The target is a Lactococcin 972 family bacteriocin from *Latilactobacillus*; the sequence may be one domain of it: MASAQAASADIPIASGQMELTQGQTPIMSCISKGGGTWYSGFSGTKVYSQYYHGSKKHSATAKNGWGAGVRNTQKAGIWAYSSVNSTLTGNKTYWAVY
The binder is an antibody Fv with a heavy chain (HC) and a light chain (LC), each numbered sequentially from its first residue. The starting design is: VH: EVQLVESGGGLVKPGGSLKLSCAASGFTFSSYVMSWVRQTPEKRLEWVAMIATERSFKYYPDSVKGRFTISRDNAKNTLYLQMSSLRSEDTAMYYCARGKKDRPFDYWGQGTLVTVSA VL: DIQMTQSPASQSASLGESVTITCLASQTVFAELAWYQQKPGKSPQLLIYAADKLADGVPSRFSGSGSGTKFSFKISSLQAEDFVSYYCQQYLELPYTFGGGTKLEIK

Modelled complex:
Amino acid sequence: MASAQAASADIPIASGQMELTQGQTPIMSCISKGGGTWYSGFSGTKVYSQYYHGSKKHSATAKNGWGAGVRNTQKAGIWAYSSVNSTLTGNKTYWAVY
Amino acid sequence: EVQLVESGGGLVKPGGSLKLSCAASGFTFSSYVMSWVRQTPEKRLEWVAMIATERSFKYYPDSVKGRFTISRDNAKNTLYLQMSSLRSEDTAMYYCARGKKDRPFDYWGQGTLVTVSA
Amino acid sequence: DIQMTQSPASQSASLGESVTITCLASQTVFAELAWYQQKPGKSPQLLIYAADKLADGVPSRFSGSGSGTKFSFKISSLQAEDFVSYYCQQYLELPYTFGGGTKLEIK
Repeated sequence: MASAQAASADIPIASGQMELTQGQTPIMSCISKGGGTWYSGFSGTKVYSQYYHGSKKHSATAKNGWGAGVRNTQKAGIWAYSSVNSTLTGNKTYWAVY
Repeated sequence: EVQLVESGGGLVKPGGSLKLSCAASGFTFSSYVMSWVRQTPEKRLEWVAMIATERSFKYYPDSVKGRFTISRDNAKNTLYLQMSSLRSEDTAMYYCARGKKDRPFDYWGQGTLVTVSA
Repeated sequence: DIQMTQSPASQSASLGESVTITCLASQTVFAELAWYQQKPGKSPQLLIYAADKLADGVPSRFSGSGSGTKFSFKISSLQAEDFVSYYCQQYLELPYTFGGGTKLEIK
């Protein structure tokens, strides 16, 4: 479906996200429909997204309630990890497969 | 009801300094993330500073980092932008804008003009 | 940094027609995209957030769609007051960046 330019690594073929509030039970682990493994939660003062895909380029993104977001993109077989300072509410985490 | 009123703009020579103010009313100022956004004479919009509800958390793009300082006084409902080492490319209309986690700029002031020329 | 490429830079249309404006992001911004309207001599006003959600008080003739890297903004049944400028903006990651704008002109 994508043209050669649209098939660049920046166009996801699958993705997911969640919103996180401090003091709620963090999401442990899940198998996304994108074929990878995604962890998302709080660690210390940070909110994090960690995603692994064995065969495709992929990324993990974390964004806090102030609007500060960080993305980490990795090639197949390497964990992608991102984190930012957490806020009480409005934290978001994302994964994407390319 | 919501008001954001910028002031402090003017004509300044390159290398000079200005401090902009934005007086806020009609909402709980301390609960909003505040930003400065400028519009160049070519009508391009550029975000130039953000300060979170925790006033120690601030962010700047590389084009102004080290030259501009954003600050807020929540007791006075006032946002500030200290500009130094001004250049001709800093000439713009400067807006203050408020935002939330899912709406970055839901209200904008009317702007204050900064002109940097010899 | 994420570049936002907005097209067209200008567009002519008649009252009652529909127009579509496009923004392309250099990297996925998921759904973290906003659209603003700016009337001459005024500051921008938020129309659309989260790619497709209308801000409070915005008429339903305005709509947004898209996710990832390609976003569209549509005005149906153009009114006289709609012939002004429009900007997209990503807010996934800092620095926040804007499209170059689209000026809508009456034929």
Every structure and every binding effect described here is computed by a model, not measured, and should not be taken as an experimental result.

## LC Glu32 to Arg

Does the LC p.Glu32Arg mutant weaken or strengthen the predicted association of the binder with the target, compared with the baseline, which is for now the starting design?

It weakens it, by a large margin in the prediction, so Glu32 stays. This residue sits in CDR-L1. In the baseline, its acidic side chain forms salt bridges with the target's Lys63 and Lys92 and a hydrogen bond with the target's Tyr94. The model finds no reliable placement for Arg32, so its new contacts can't be read. The likely reason is charge: the mutation puts a positive side chain where two target lysines had a negative partner.

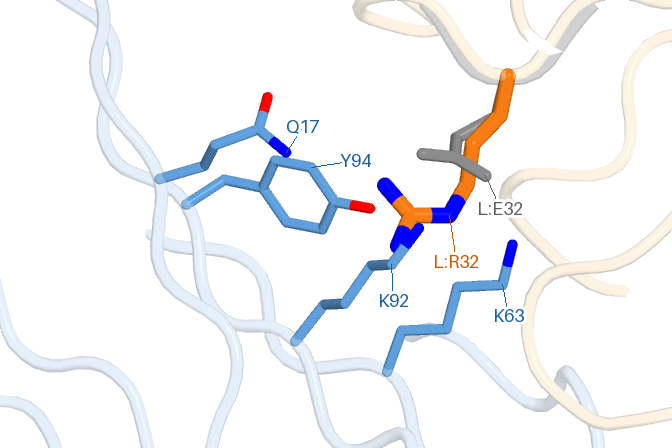
LC p.Glu32Arg laid onto the earlier design's pose, with the old side chain in gray, the new one in orange and the target's Gln17, Lys63, Lys92 and Tyr94 in blue. The close-ups each come from a single predicted structure, whose polar contacts are dashed; the text follows the consensus of the predictions, so the two can differ.

## HC Phe57 to Ile

Will the target be bound less tightly after HC p.Phe57Ile?

No, more tightly: the model predicts a large improvement, and Ile57 is carried forward into the baseline. The residue belongs to CDR-H2. Phe57 lies against the target's Trp66, and so does Ile57, so the main contact survives the exchange. The model also shows HC Met50 now reaching the target's Ala68. Perhaps the smaller, still greasy Ile fits better beside the Trp than a second aromatic ring does, though the contacts alone don't prove it.

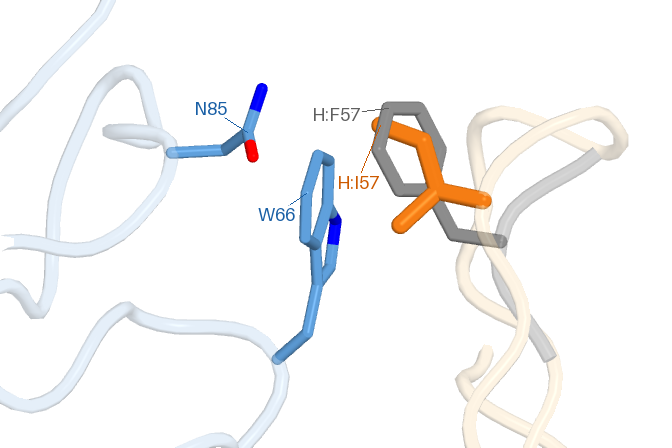
HC p.Phe57Ile beside the target's Trp66 and Asn85.

## HC Ala52 to Tyr, with LC Gln27 to Trp

Is predicted binding better after HC p.Ala52Tyr/LC p.Gln27Trp, or not?

Not. It is expected to be much worse, and both mutations are dropped. HC Ala52, in CDR-H2, is a small residue resting against the target's Trp66. LC Gln27, in CDR-L1, lies along the target's Arg71. In the mutant, neither new side chain has a position the model is sure of. Both mutations swap a modest side chain for a large aromatic one, so crowding is a reasonable suspicion. As they were made together, the loss can't be pinned on either.

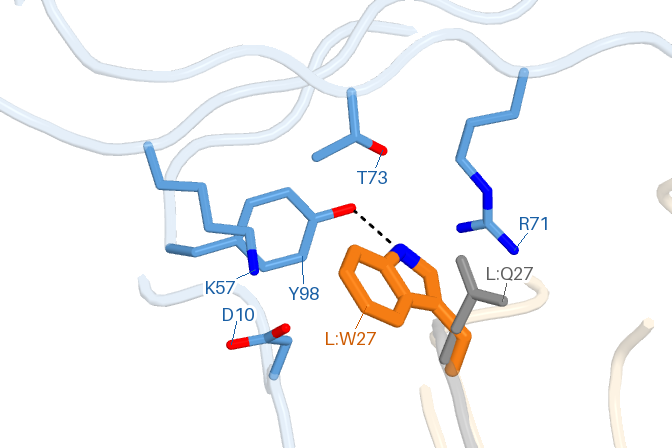
LC p.Gln27Trp, one of the two mutations, near the target's Asp10, Lys57, Arg71, Thr73 and Tyr98.

## LC Thr28 to Ser

Does LC p.Thr28Ser impair the predicted binding of this binder to the target?

Yes, binding is predicted to be impaired, and the baseline keeps Thr28. This CDR-L1 residue touches the target's Pro12 and Tyr98 through its side chain, while its backbone hydrogen-bonds to the target's Arg71. Ser28 keeps the backbone bond and the contact with Pro12 but loses the one with Tyr98. Ser is Thr without its methyl group, so the mutant probably pays for a little lost nonpolar surface.

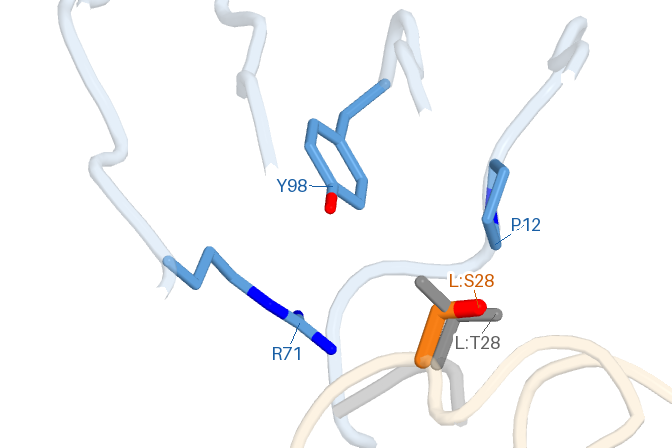
LC p.Thr28Ser near the target's Pro12, Arg71 and Tyr98.

## LC Phe30 to Trp, with LC Glu93 to Asp

Here is a claim: the LC p.Phe30Trp/p.Glu93Asp mutant is predicted to bind better than the baseline. Do you agree or disagree?

Disagree; it is predicted to bind far worse, and neither mutation is kept. Phe30, in CDR-L1, nestles against the target's Ser15, Tyr94 and Ala96. Trp30 holds all three and adds a hydrogen bond to Ser15. Glu93, in CDR-L3, has a salt bridge with the target's Arg71, which Asp93 preserves while also touching Gly69, Val70 and Arg71. Elsewhere, LC Thr28 loses the target's Tyr98 and LC Leu92 loses Thr61. These small losses hardly account for so large a drop, and the pair can't be separated. It is a useful warning that a fuller contact list need not mean better predicted binding.

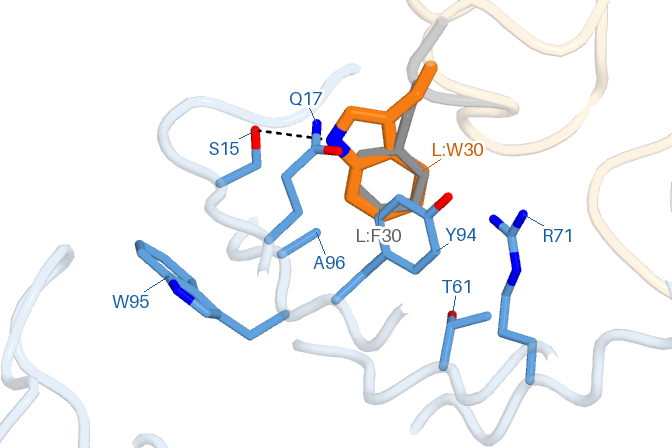
LC p.Phe30Trp, one of the two mutations, with the target's Ser15, Gln17, Thr61, Arg71, Tyr94, Trp95 and Ala96.

## LC Tyr96 to Gly

Can you tell me whether the LC p.Tyr96Gly mutant is predicted to be better, worse or the same as the baseline for binding the target?

Worse, and by a wide margin in the prediction, so Tyr96 remains. In CDR-L3, the side chain of Tyr96 hydrogen-bonds to the backbone of the target's Gly67. Gly has no side chain to replace it, and the mutant shows no lasting contact with the target at this position. The simplest inference is that both the hydrogen bond and the bulk of the ring are missed.

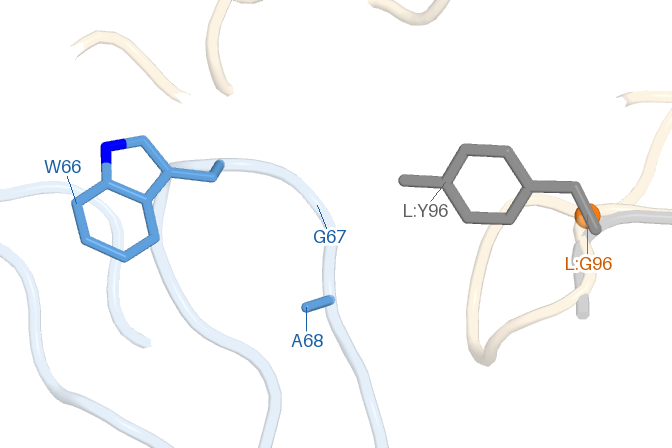
LC p.Tyr96Gly near the target's Trp66, Gly67 and Ala68.

## HC Ala52 to Pro, with LC Glu93 to Val

Does the HC p.Ala52Pro/LC p.Glu93Val mutant weaken or strengthen the predicted association of the binder with the target?

It strengthens it, and both mutations join Ile57 in the baseline. HC Pro52 stays against the target's Trp66, just as Ala52 did. LC Val93 gives up the salt bridge that Glu93 made with the target's Arg71 and instead rests on Gly69 and Val70. A small nonpolar side chain plausibly suits that nonpolar patch. Still, the gain belongs to the pair: nothing here shows whether Pro52, Val93 or both produce it.

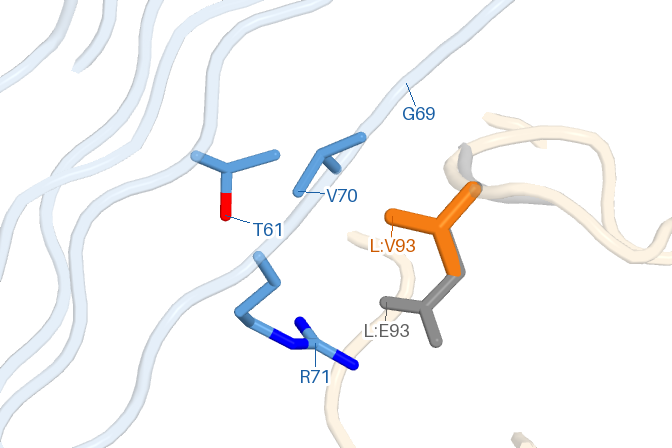
LC p.Glu93Val, one of the two mutations, near the target's Thr61, Gly69, Val70 and Arg71.

## HC Tyr59 to Asn

Will the target be bound less tightly after HC p.Tyr59Asn?

Yes, much less tightly, according to the model, and Tyr59 is retained. This residue, at the end of CDR-H2, covers the target's Ala68 with its aromatic ring. The model can't place Asn59 with any certainty, so there are no replacement contacts to judge. Asn is smaller and more polar than Tyr, which probably makes it a poor cover for a nonpolar Ala.

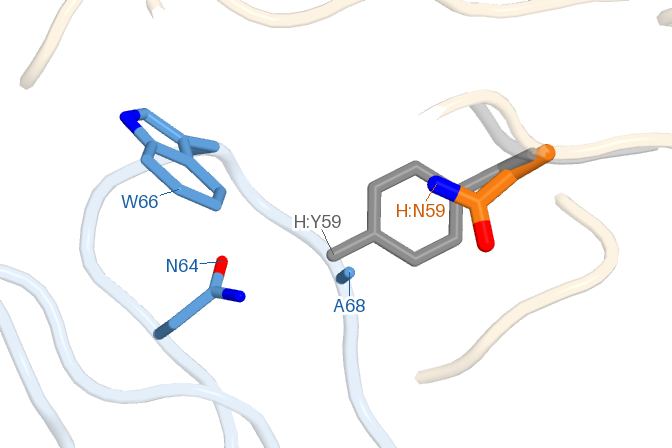
HC p.Tyr59Asn laid onto the earlier design's pose, near the target's Asn64, Trp66 and Ala68.

## HC Lys101 to Thr

Is predicted binding better after HC p.Lys101Thr, or not?

Not better; it is essentially unchanged, and the baseline keeps Lys101. In CDR-H3, Lys101 only grazes the target's Gly65 and Gly90 in this model. Thr101 sits closer to Gly65, and its side chain hydrogen-bonds to that residue's backbone. A new hydrogen bond with no predicted benefit suggests that this edge of the interface contributes little, or that the bond's gain is offset by something the contacts don't reveal.

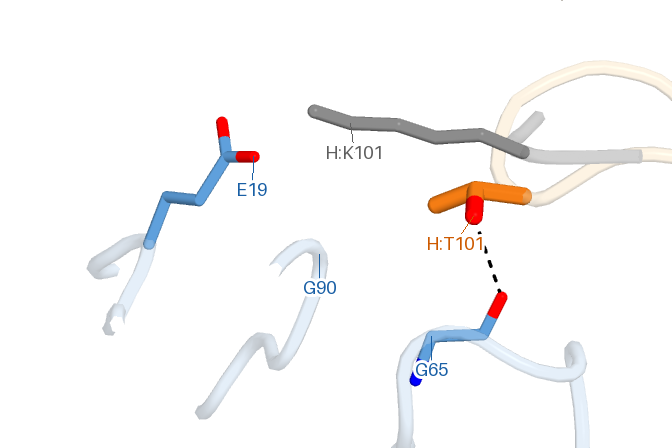
HC p.Lys101Thr near the target's Glu19, Gly65 and Gly90.

## HC Lys101 to Thr, with HC Asp102 to Gly

Does HC p.Lys101Thr/p.Asp102Gly impair the predicted binding of this binder to the target?

No; predicted binding is left intact, though it isn't improved either, and neither mutation is adopted. Thr101 makes the same contacts with the target's Gly65 as it did alone. The addition is at the neighboring CDR-H3 residue, where Asp102 forms a salt bridge with the target's Lys92. Gly102 has no side chain and holds nothing on the target. Losing a salt bridge at so little predicted cost may mean that it is a minor one; LC Glu32 also pairs with Lys92.

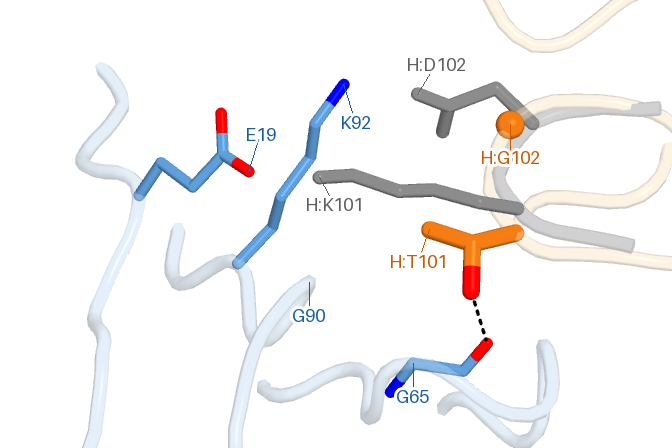
HC p.Lys101Thr/p.Asp102Gly near the target's Glu19, Gly65, Gly90 and Lys92.

## LC Tyr91 to Asp

Consider the claim that the LC p.Tyr91Asp mutant is a better predicted binder than the baseline. Agree or disagree?

Agree, it is predicted to bind better, and Asp91 enters the baseline. Position 91 is in CDR-L3, where the backbone of Tyr91 hydrogen-bonds to the target's Lys63. Asp91 keeps that backbone bond, and its side chain adds a salt bridge to the same Lys. Opposite charges meeting is the natural explanation, and as this mutation was made alone, the predicted gain is its own.

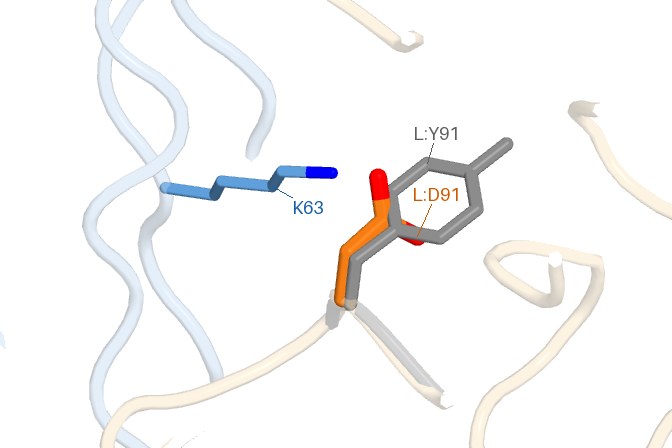
LC p.Tyr91Asp beside the target's Lys63.

## HC Lys101 to Gln

Is the HC p.Lys101Gln mutant predicted to be better, worse or the same as the baseline for binding the target?

The same, or nearly so, and Lys101 stays. In the current baseline model, Lys101 forms a salt bridge with the target's Glu19 and touches Gly90. Gln101 can't form that salt bridge, since it carries no charge. It still touches Gly90 and gains a backbone-to-backbone hydrogen bond with the target's Gly65. HC Asp102 also loses its salt bridge with the target's Lys92. The gain and losses may roughly cancel, or all may matter little.

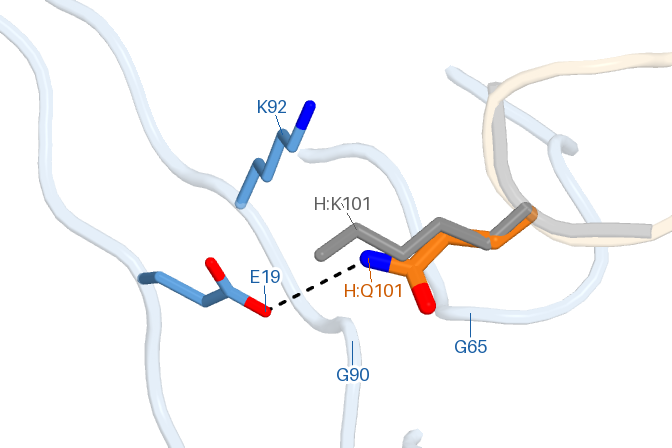
HC p.Lys101Gln near the target's Glu19, Gly65, Gly90 and Lys92.

## HC Asp102 to Glu

Does the HC p.Asp102Glu mutant weaken or strengthen the predicted association of the binder with the target?

It does neither to any clear degree, so Asp102 is kept. Glu102 has the same negative charge on a side chain one carbon longer, and it maintains the salt bridge with the target's Lys92. Next to it, HC Lys101 loses its contacts with the target's Glu19 and Gly90. That the prediction barely moves fits a region where contacts come and go without much consequence.

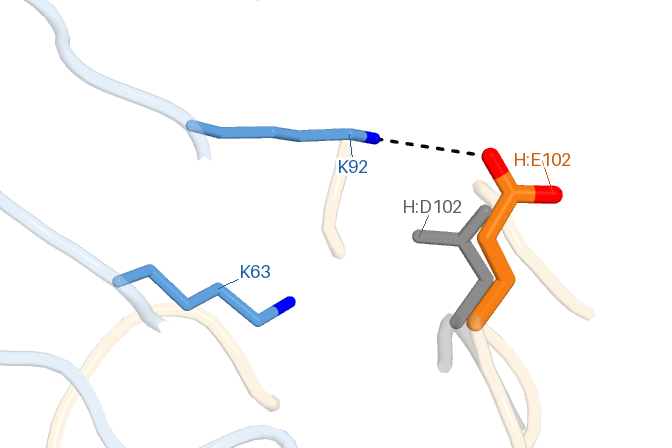
HC p.Asp102Glu near the target's Lys63 and Lys92.

## HC Lys101 to Pro

Will the target be bound less tightly after HC p.Lys101Pro?

No, about equally tightly, as far as the model can tell, and the baseline is unaltered. Pro101 can't replace the salt bridge of Lys101 with the target's Glu19, drops the contact with Gly90, and meets Gly65 only in passing. HC Asp102 again lets go of the target's Lys92. Thr, Gln and Pro have now all been modelled here with little effect, which suggests that position 101 tolerates very different side chains.

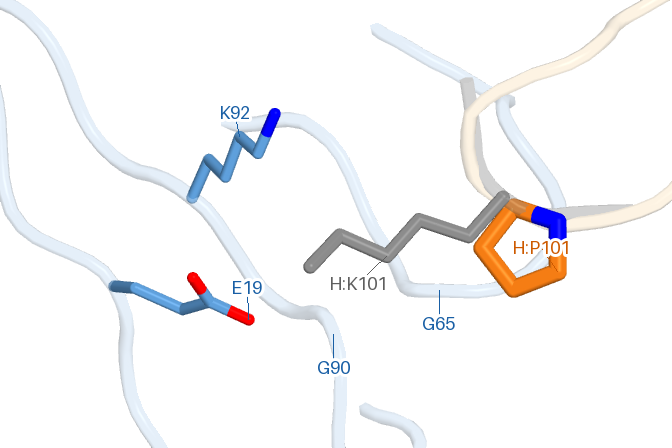
HC p.Lys101Pro near the target's Glu19, Gly65, Gly90 and Lys92.

## LC Asp91 to Leu, with LC Leu92 to Thr

Is predicted binding better after LC p.Asp91Leu/p.Leu92Thr, or not?

Not. It's expected to be worse, and the baseline holds on to Asp91 and Leu92. Leu91 retains the backbone hydrogen bond to the target's Lys63 but, being uncharged, loses the salt bridge. Leu92 had been lying against the target's Thr61 and Tyr94; the shorter, more polar Thr92 makes only faint contacts with Thr61, Lys63, Gly69 and Arg71. HC Asp102 loses the target's Lys92 as well. Lost charge pairing and lost nonpolar contact could each contribute, and the shares can't be told apart.

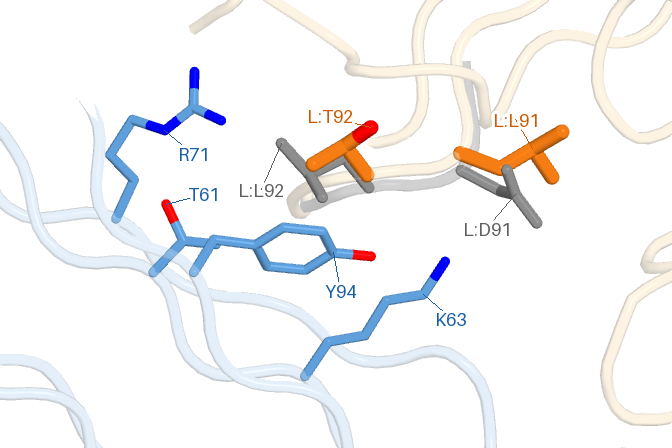
LC p.Asp91Leu/p.Leu92Thr near the target's Thr61, Lys63, Arg71 and Tyr94.

## HC Pro52 to Leu

Does HC p.Pro52Leu impair the predicted binding of this binder to the target?

Yes, it is predicted to be badly impaired, and Pro52 stays. Leu52 still touches the target's Trp66, but its CDR-H2 neighbors suffer: Thr53 loses its hydrogen bond to that Trp, and Glu54 and Ile57 lose their contacts with it. The bulkier Leu probably pushes the loop out of its favorable fit. Here one mutation seems to cost the work of three other residues.

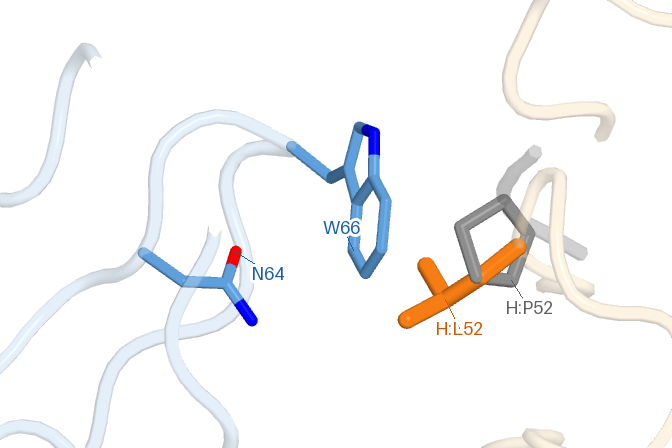
HC p.Pro52Leu near the target's Asn64 and Trp66.

## LC Val93 to Trp

Suppose someone claims that the LC p.Val93Trp mutant is a better predicted binder than the baseline. Agree or disagree?

Disagree; it is predicted to bind far worse, and Val93 remains. Val93 fits against the target's Gly69 and Val70. Trp93 still meets Gly69 but trades Val70 for Arg71. Trp is much larger than Val, so the likeliest problem is bulk in a space that suits a small side chain.

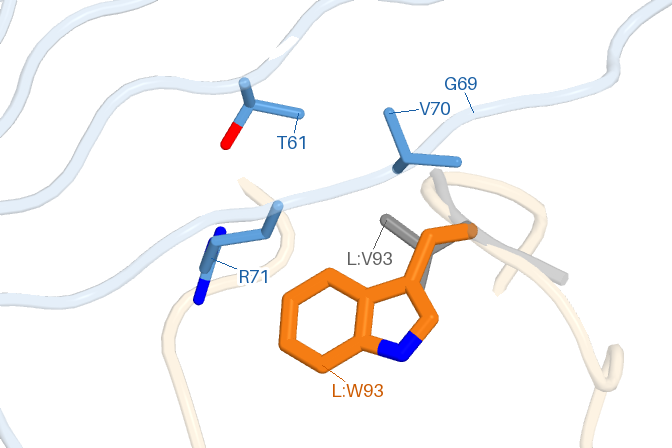
LC p.Val93Trp near the target's Thr61, Gly69, Val70 and Arg71.

## LC Gln27 to Asp

Can you say whether the LC p.Gln27Asp mutant is predicted to be better, worse or the same as the baseline?

The same, more or less, so Gln27 is kept. Gln27 lies along the target's Arg71 and hydrogen-bonds to it. Asp27 turns this into a salt bridge and also contacts and hydrogen-bonds to the target's Tyr98. LC Ser26 gains a backbone-to-backbone hydrogen bond with the target's Asp10. Against that, Asp27 brings a negative charge close to the negative Asp10, and LC Thr28 loses its contact with Tyr98. Attraction to Arg71 and repulsion from Asp10 may largely offset each other.

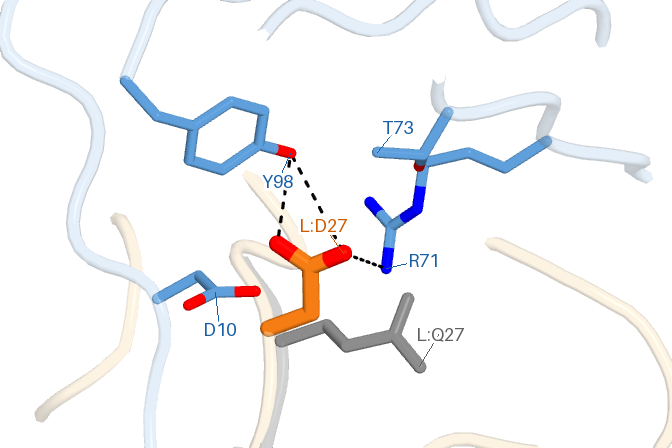
LC p.Gln27Asp near the target's Asp10, Arg71, Thr73 and Tyr98.

## The final design

The best design is the last baseline, which carries HC p.Ala52Pro/p.Phe57Ile and LC p.Tyr91Asp/p.Glu93Val. It is predicted to bind far better than the starting design, and the model is confident of its interface. Its sequence is: VH: EVQLVESGGGLVKPGGSLKLSCAASGFTFSSYVMSWVRQTPEKRLEWVAMIPTERSIKYYPDSVKGRFTISRDNAKNTLYLQMSSLRSEDTAMYYCARGKKDRPFDYWGQGTLVTVSA VL: DIQMTQSPASQSASLGESVTITCLASQTVFAELAWYQQKPGKSPQLLIYAADKLADGVPSRFSGSGSGTKFSFKISSLQAEDFVSYYCQQDLVLPYTFGGGTKLEIK

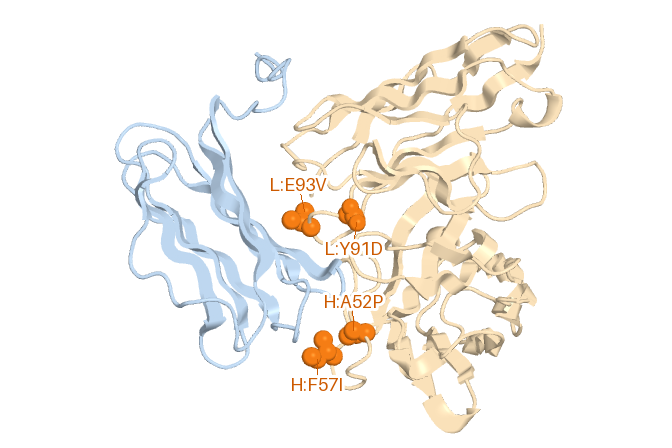
The whole final complex, with the target in pale blue, the binder in pale orange and the side chains that differ from the start as orange spheres.

## What this target wants from a binder

The predictions favor a compact, mostly nonpolar CDR-H2 around the target's Trp66. At HC 57, Ile is preferred to Phe. At HC 52, small Pro works well, though its gain over Ala came together with LC Val93; Leu is strongly disfavored, and Tyr fared badly in a double mutant. HC Tyr59 should keep its ring over the target's Ala68.

On the light chain, they favor acidic side chains facing the target's lysines: Glu at LC 32, for Lys63 and Lys92, and Asp at LC 91, for Lys63. A positive charge at LC 32 is to be avoided. LC Tyr96 should be kept for its hydrogen bond to the backbone of Gly67, and LC Thr28 is preferred to Ser.

At LC 93, a small nonpolar Val beside Gly69 and Val70 is the best choice seen, with its credit shared with HC Pro52, while Trp is too much. LC Phe30 and Leu92 are safest left alone, although each was changed only alongside another residue, so the evidence is indirect.

HC 101 and 102 look forgiving, as several different side chains there leave predicted binding about level. LC 27 accepts Gln or Asp equally, while Trp appeared only in a poor double mutant. These positions offer room for other design needs, but little predicted gain in affinity.